Student: The target is an acyltransferase from the Enterobacter cloacae complex, possibly just one domain of it: MLIKAFHKFGQILNTTIYKVLFKRLYVNPIKSHFFGVLTIEKEGEVVIEDLFRARRGMCINCKGGKIKIGKSVFFNNNVSINCQQSVSIGDNVLIGESVKIYDHDHDYRKGNIEKRDSFICSPVNIGHNVWIGSNVLILRGVTIGDNCIISAGSIVTKSIPSNNILIQKHISEYKEIKIL

The starting binder is an antibody Fv: VH: DVQLQESGPSLVKPSQTLSLTCSVTGDSIEYGVWSWIRKFPGNRLEYMGFVLFEGETNYNPSLKSRISITRDTSKNQYYLDLNSVTTEDTATYYCANFPGAYWGQGTLVTVSA VL: DIVLTQSPATLSVTPGNSVSLSCRASQSIRKNLHWYQQKSHESPRLLIKYATTLQSGIPSRFSGSGSGTDFTLSINSVETEDFGMYFCQQATVFERTFGGGTKLEIK

Modelled complex:
């Protein structure tokens, strides 16, 4: 009880500090608050609606573009969003532990990795009432429709229509190590 | 081709624990949302709760002090335990998946001394 | 808590006529409303999912409409096999509630 009230106050304070530091962070810290790291660069914008909560290790990195998080969104431990163009999350979304979201990839055709500004971007959109399992990777250009469940450990490279459960089954192959 | 089937006692004495099993074939309960629902003699339906991947549960608040839903993924079964039953718990109990495309046949449980 | 109110409680209809059943939510549930039919001594049968999507294997005389708080199940040209109980259900991954039901009976 008392420890939870202390953590809530600390999150409100931390969120308020970020709001002061970043002019393009739009959030009501009383209604939506968090610990963790948030950065906004290159005229990026982050909008967080009411009732957002995150556990430890949240990282929101907006290096240009827009991040929009709807109402009643929960990030479990170590969730990160890495945005250069657009990442949107609807209402009532539960995101499991260690989920990573990227709307971009390095453009290996145009330059070397050392330039860091050679990216291919495609928007990521997550609908309403979505449950994303732990250790899911969501890659650029993916749209996840409303009322979806994404099974833990999925690597999401293709869009998922509304009202579906994504199940990625893994096949293991074992080969004996030769002893010479 | 998913099939669900309830099993357990048809008669339970007041104050005892009602325990039911849902056996699932044609899909793995490791994924998705797996529910218990009951229908009272007056045709009122009440969801009781569900279990989903990683074993997380959500219970109807009116039952929260008495209900437990568990699973055994090795047997592809999930379970209902309802403690301290009264005659008001007499109902037909169903297991079902989200959004309810697949239901078991239902099992009538009568709570009577 | 979301409350679903179904009306009317009982609806009498002559086979061949069309009917509409109402379900009203106490707050917006978007399109997260599902319709079930239950005949005597049978398990509930899903008819409409997500307010408007007809479940596979359900006759096209059934249709659903609405979003937000007001939802309607329509049955065009009621057949004798359609009599029974009809329930609406609010359900997402996270929340589930049933309405009180509408009994469809022969006039």
């Amino acid at each position: 009880m008392l420890i939870k009230a202390f953590h809530k106050f600390g999150q409100i304070l931390n969120t308020t500090i970020y709001k002061v530091l970043f002019k393009r962070l739009y959030v009501n810290p009383i209604k939506s608050h968090f610990f963790g790291v948030l950065t906004i660069e290159k005229e990026g914008e982050v909008v967080i609606e009411d009732l957002f909560r995150a556990r430890r290790g949240m990282c929101i990195n907006c290096k240009g573009g827009k991040i929009k998080i709807g109402k009643s969104v929960f990030f479990n431990n170590n969730v990160s969003i890495n945005c250069q163009q657009s990442v949107s999350i609807g209402d009532n979304v539960l995101i499991g532990e260690s989920v990573k979201i990227y709307d971009h990839d390095h453009d290996y055709r145009k330059g070397n990795i050392e330039k860091r500004d050679s990216f291919i971007c495609s928007p990521v959109n997550i609908g309403h009432n979505v449950w994303i399992g732990s250790n899911v990777l969501i890659l650029r250009g993916v749209t996840i429709g409303d009322n979806c469940i994404i099974s833990a450990g999925s690597i999401v490279t293709k869009s998922i229509p509304s009202n579906n459960i994504l199940i990625q089954k893994h096949i293991s192959e074992y080969k004996e190590i030769k002893i010479l | 081709d998913v099939q669900l089937q309830e099993s357990g006692p048809s008669l339970v004495k007041p104050s005892q624990t009602l325990s039911l099993t849902c056996s699932v074939t044609g899909d793995s309960i490791e994924y998705g949302v797996w529910s218990w629902i009951r229908k009272f003699p007056g045709n009122r339906l009440e969801y009781m709760g569900f279990v989903l991947f990683e074993g997380e549960t959500n219970y109807n608040p009116s039952l929260k002090s008495r209900i437990s839903i568990t699973r055994d993924t090795s047997k592809n079964q999930y379970y209902l335990d309802l403690n301290s039953v009264t005659t008001e718990d007499t109902a037909t109990y169903y297991c079902a998946n989200f959004p309810g495309a697949y239901w078991g046949q239902g099992t009538l449980v009568t709570v009577s001394a | 808590d979301i409350v679903l109110t179904q009306s009317p409680a009982t609806l009498s209809v002559t086979p061949g006529n069309s009917v509409s059943l109402s379900c009203r939510a106490s707050q917006s549930i978007r399109k997260n409303l599902h319709w079930y039919q239950q005949k005597s001594h049978e398990s509930p049968r899903l008819l409409i999912k997500y307010a408007t999507t007809l479940q596979s294997g359900i006759p096209s005389r059934f249709s659903g409409s609405g979003s937000g708080t007001d939802f309607t199940l329509s049955i065009n040209s009621v057949e004798t096999e359609d009599f029974g109980m009809y329930f609406c259900q609010q359900a997402t991954v996270f929340e589930r509630t049933f309405g009180g039901g509408t009994k469809l009976e022969i006039k």

Which site are we looking at?

Tutor: A patch of strands and loops. The strands contribute hydrophobic residues such as L94, W131 and I149, and the loops include H128, N129, N147, S151 and I165. Target residues have no prefix, while H: and L: mark the antibody's heavy and light chains, each numbered sequentially. All the structures and outcomes here are predicted by a model, and none is measured.

Student: The first step is L:T92→Y, in CDR-L3. What happens?

Tutor: It is a predicted loss against the starting design. The model cannot place the antibody confidently with either threonine or the bulkier tyrosine, so there are no reliable contacts to explain why.

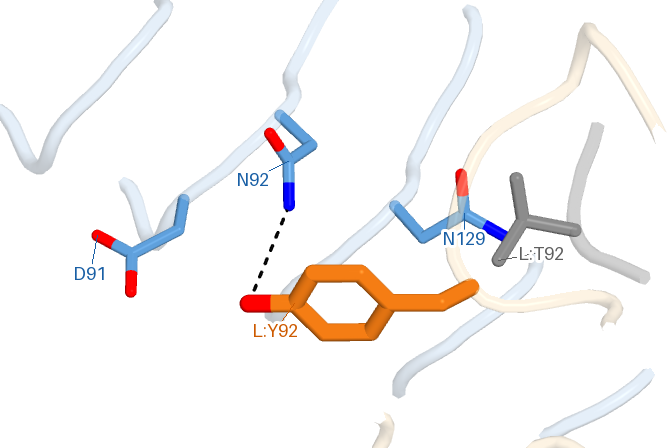
L:T92→Y near target D91, N92 and N129, with the old side chain in gray, the new one in orange and target residues in blue. Here and below, any dashes link polar atoms that lie close in one sampled model; the text goes by what most predictions agree on, which may be fewer bonds.

Student: What about H:L52→R, in CDR-H2?

Tutor: That design is less likely to bind, by the model. A hydrophobic side chain becomes long and positively charged, but the docking is uncertain before and after, so I can't tie the loss to a target residue.

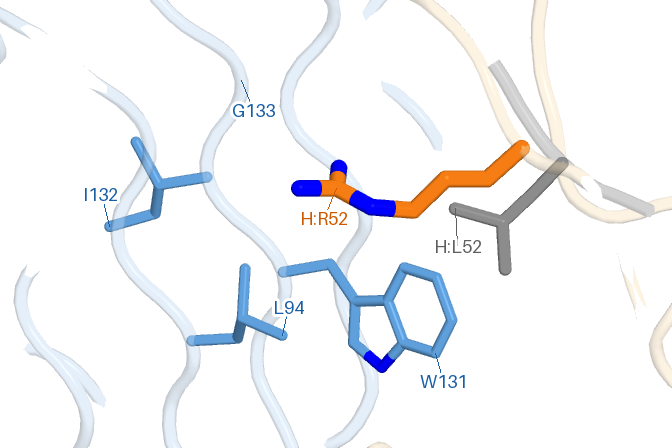
H:L52→R with target L94, W131, I132 and G133.

Student: And L:V93→K, in CDR-L3?

Tutor: Also a predicted loss. Trading a small branched side chain for a flexible, charged one leaves the pose unresolved and the cause unclear.

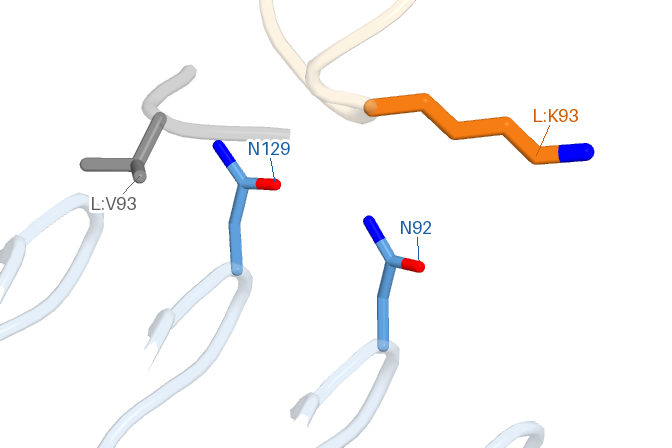
L:V93→K with target N92 and N129, the old binder overlaid on the new pose.

Student: Next door, how does L:F94→D fare?

Tutor: The model makes binding less likely. An aromatic ring gives way to a short acid, again with no dependable contacts to compare.

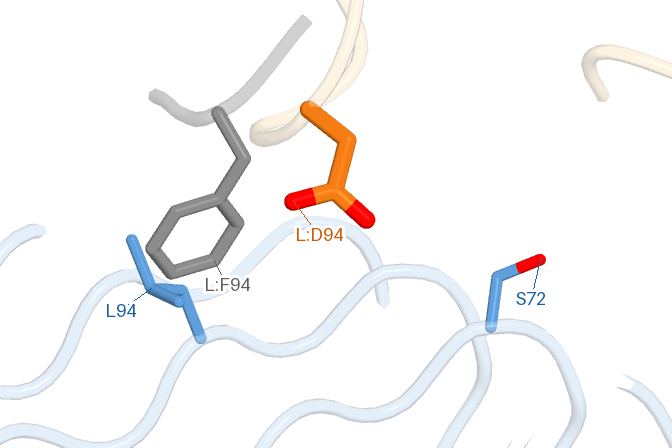
L:F94→D with target S72 and L94, the old binder overlaid on the new pose.

Student: What does L:N32→V do in CDR-L1?

Tutor: It brings a predicted loss, so the starting design is still the current lead. Valine cannot form the side-chain hydrogen bonds that asparagine can, but with neither version firmly placed, that is only a possible reason.

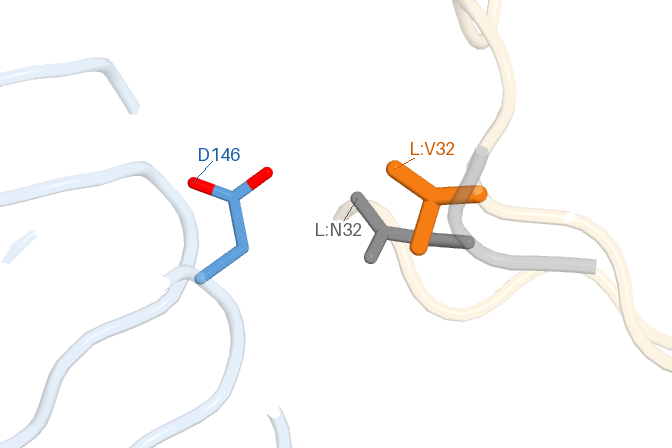
L:N32→V with target D146, the old binder overlaid on the new pose.

Student: How about H:E56→M, in CDR-H2?

Tutor: This is a predicted gain, and it becomes the current lead. With glutamate there was no trustworthy pose. Now there is one, with H:M56 lying against target W131. Methionine is uncharged and flexible, and it probably suits the broad tryptophan ring better than a carboxylate, which prefers to stay in water.

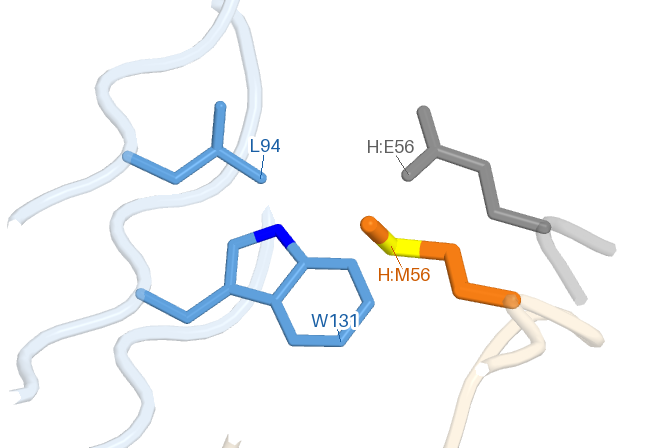
H:E56→M with target L94 and W131.

Student: On that lead, what comes of L:F94→I?

Tutor: It is less likely to bind, by the model. In the lead, L:F94 rests against target L94, N129, V130 and W131, and with isoleucine the pose becomes uncertain. Since both aspartate and isoleucine do worse, I infer that this spot favors a broad, flat ring, and that being hydrophobic is not enough.

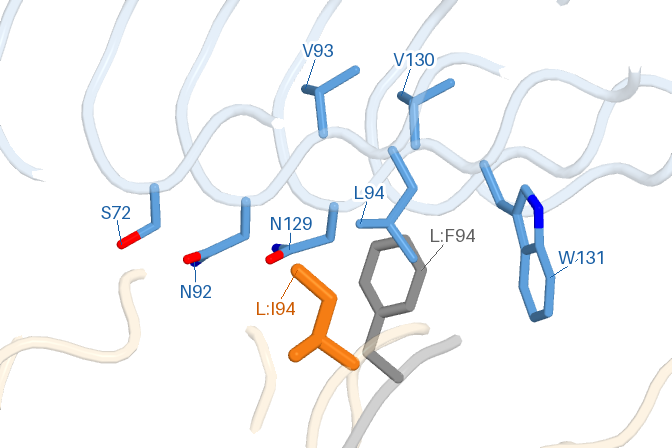
L:F94→I with target residues including L94, N129, V130 and W131.

Student: The next step pairs H:F53→M in CDR-H2 with L:E95→K in CDR-L3. How does that go?

Tutor: Together they give a predicted gain, and both are carried forward in the current lead. H:F53 touched target I149, S151 and I165, whereas methionine touches only S151. At L:95 the charge reverses, but neither side chain holds a consistent contact with the target. The contacts don't account for the gain, and neither swap is tested alone, so neither can take the credit.

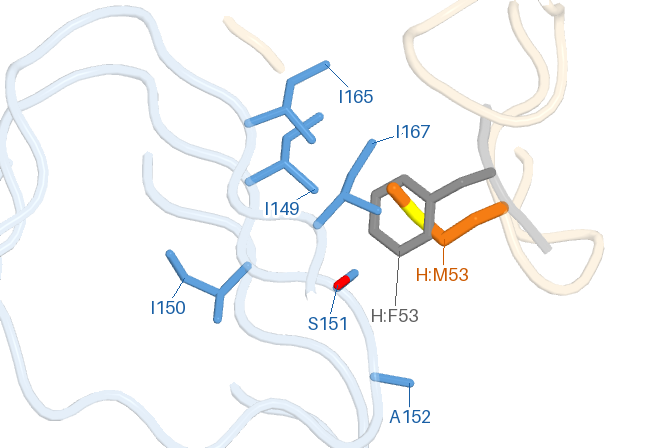
H:F53→M with target I149, I150, S151, A152, I165 and I167.

Student: What about H:V33→W in CDR-H1 together with L:R30→K in CDR-L1?

Tutor: The pair is a predicted loss, and both are dropped. H:V33 only grazed target I149 and I165, while tryptophan sits against I149 alone. L:R30 formed a salt bridge with D91 and leaned on H128, and lysine gives up both for a salt bridge with D146. Tryptophan may be too bulky, or arginine's flat charged tip may suit the histidine better, but this step cannot separate the two.

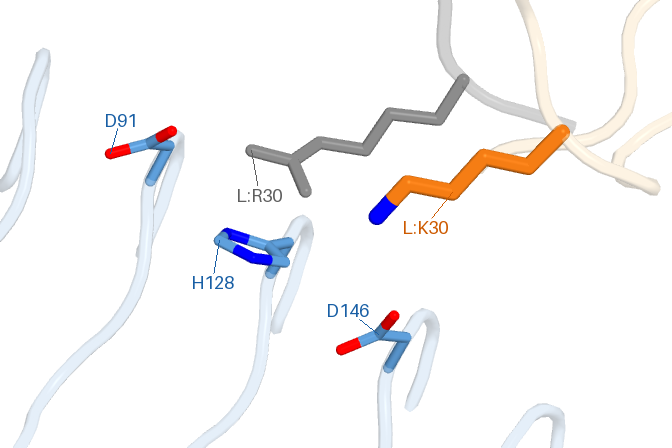
L:R30→K with target D91, H128 and D146.

Student: What is the result of H:N58→F, in CDR-H2?

Tutor: A large predicted loss. Asparagine only brushed target W131, and with phenylalanine the model no longer settles on a pose. Perhaps there is no room for a ring at that edge, though such a faint contact says little. Adding hydrophobic bulk near the tryptophan does not automatically help.

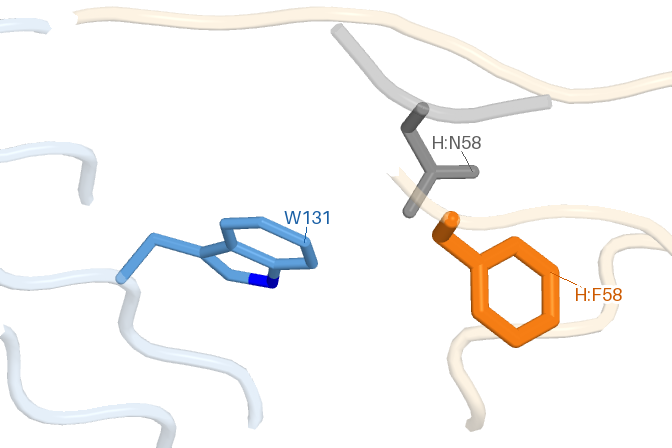
H:N58→F with target W131.

Student: And H:M56→V?

Tutor: By the model, valine makes the design less likely to bind, so methionine stays. Both touch target W131, so the contact alone doesn't distinguish them. Taken with the glutamate result, this suggests the position needs reach as well as nonpolar character, which a short, branched side chain cannot fully supply.

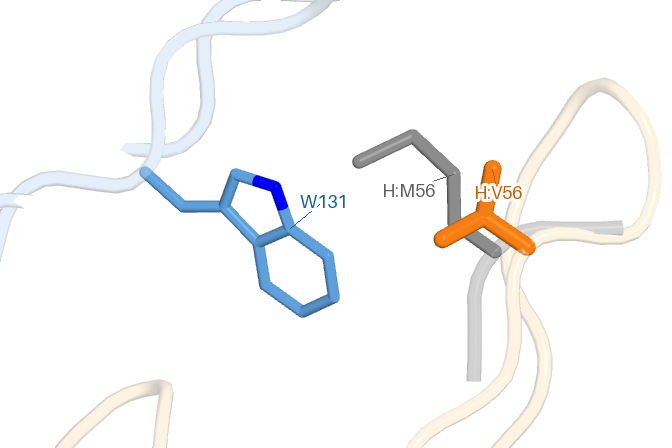
H:M56→V with target W131.

Student: Back in CDR-L3, how does L:T92→N turn out?

Tutor: It is much less likely to bind, by the model. Threonine nestled against target N129, and asparagine leaves no reliable pose. Tyrosine also lost here, though in a design that was already poorly placed. Threonine's compact, branched shape may be what matters, either against N129 or in shaping the loop.

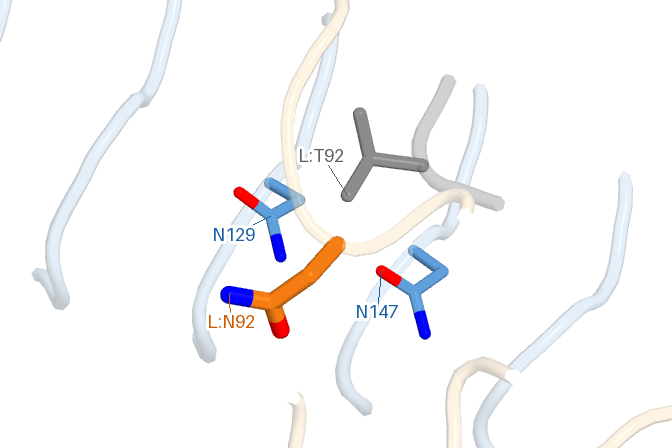
L:T92→N with target N129 and N147.

Student: What happens with H:L52→I?

Tutor: The outcome is a predicted loss. Leucine lay against target W131, and isoleucine keeps that contact and adds I149, so touching more residues is no guarantee of a gain. The contacts leave the loss unexplained. With arginine also losing earlier, leucine's particular shape may be the better fit.

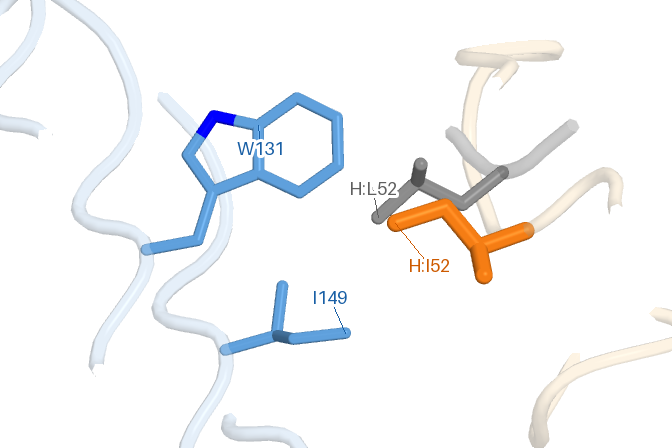
H:L52→I with target W131 and I149.

Student: And H:Y31→N, in CDR-H1?

Tutor: That gives a large predicted gain and becomes the current lead. Tyrosine pressed against target I167 and K169 and hydrogen-bonded to K169. Asparagine keeps a hydrogen bond to K169 without the packing. Nearby, H:L52 picks up S151 and I167, and H:M53 moves from S151 to A152. My inference is that removing the ring lets CDR-H2 settle more snugly while the polar link survives.

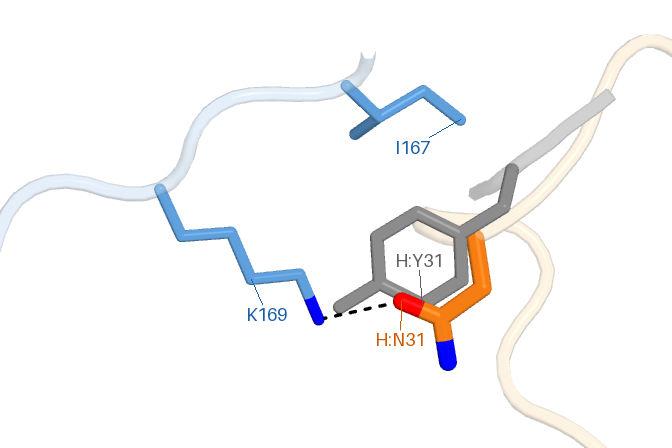
H:Y31→N with target I167 and K169.

Student: So which design comes out best overall?

Tutor: The one carrying H:Y31→N, H:F53→M, H:E56→M and L:E95→K. By the model it is far more likely to bind than the start, although confidence in its interface is only moderate.

Its sequence is: VH: DVQLQESGPSLVKPSQTLSLTCSVTGDSIENGVWSWIRKFPGNRLEYMGFVLMEGMTNYNPSLKSRISITRDTSKNQYYLDLNSVTTEDTATYYCANFPGAYWGQGTLVTVSA VL: DIVLTQSPATLSVTPGNSVSLSCRASQSIRKNLHWYQQKSHESPRLLIKYATTLQSGIPSRFSGSGSGTDFTLSINSVETEDFGMYFCQQATVFKRTFGGGTKLEIK

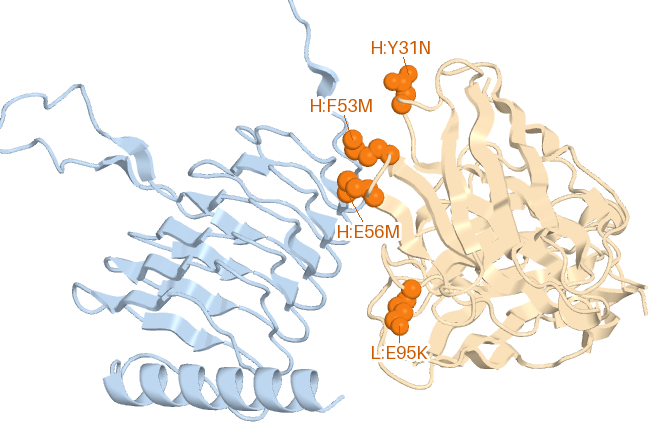
The whole final complex, with the target in pale blue, the binder in pale orange and side chains that differ from the start as orange spheres.

Student: What does this target want from a binder?

Tutor: The predictions favor a hydrophobic core over target W131, I149 and I165. W131 is met by an aromatic ring at L:F94 and a long, flexible, nonpolar side chain at H:M56, which in the final design also reaches G133, S151 and A152. H:L52 covers S151 and I167, with H:M53 beside it on A152. H:F50 spans W131 and I149, and H:F98 spans I149 and I165, though neither is varied here. The smaller H:V33 and L:V93 fill in against I165 and I149, respectively.

Around that core, the model favors polar partners: a small hydrogen-bonding side chain at H:N31 for K169, and a compact threonine at L:T92 against N129. The final design also has hydrogen bonds from L:R30 to H128 and from L:N32 to N147, and L:Y50 rests on N163.

Student: And what should I avoid?

Tutor: Going by the predictions, avoid a bulky ring at H:31 or H:58, an acid or a short branched side chain at H:56, and replacing L:F94 or L:T92. Charges at H:52, L:93 and L:94 also lose, though that evidence comes from designs with uncertain poses. Even leucine to isoleucine at H:52 is a predicted loss, so match the shape of each spot as well as its chemistry.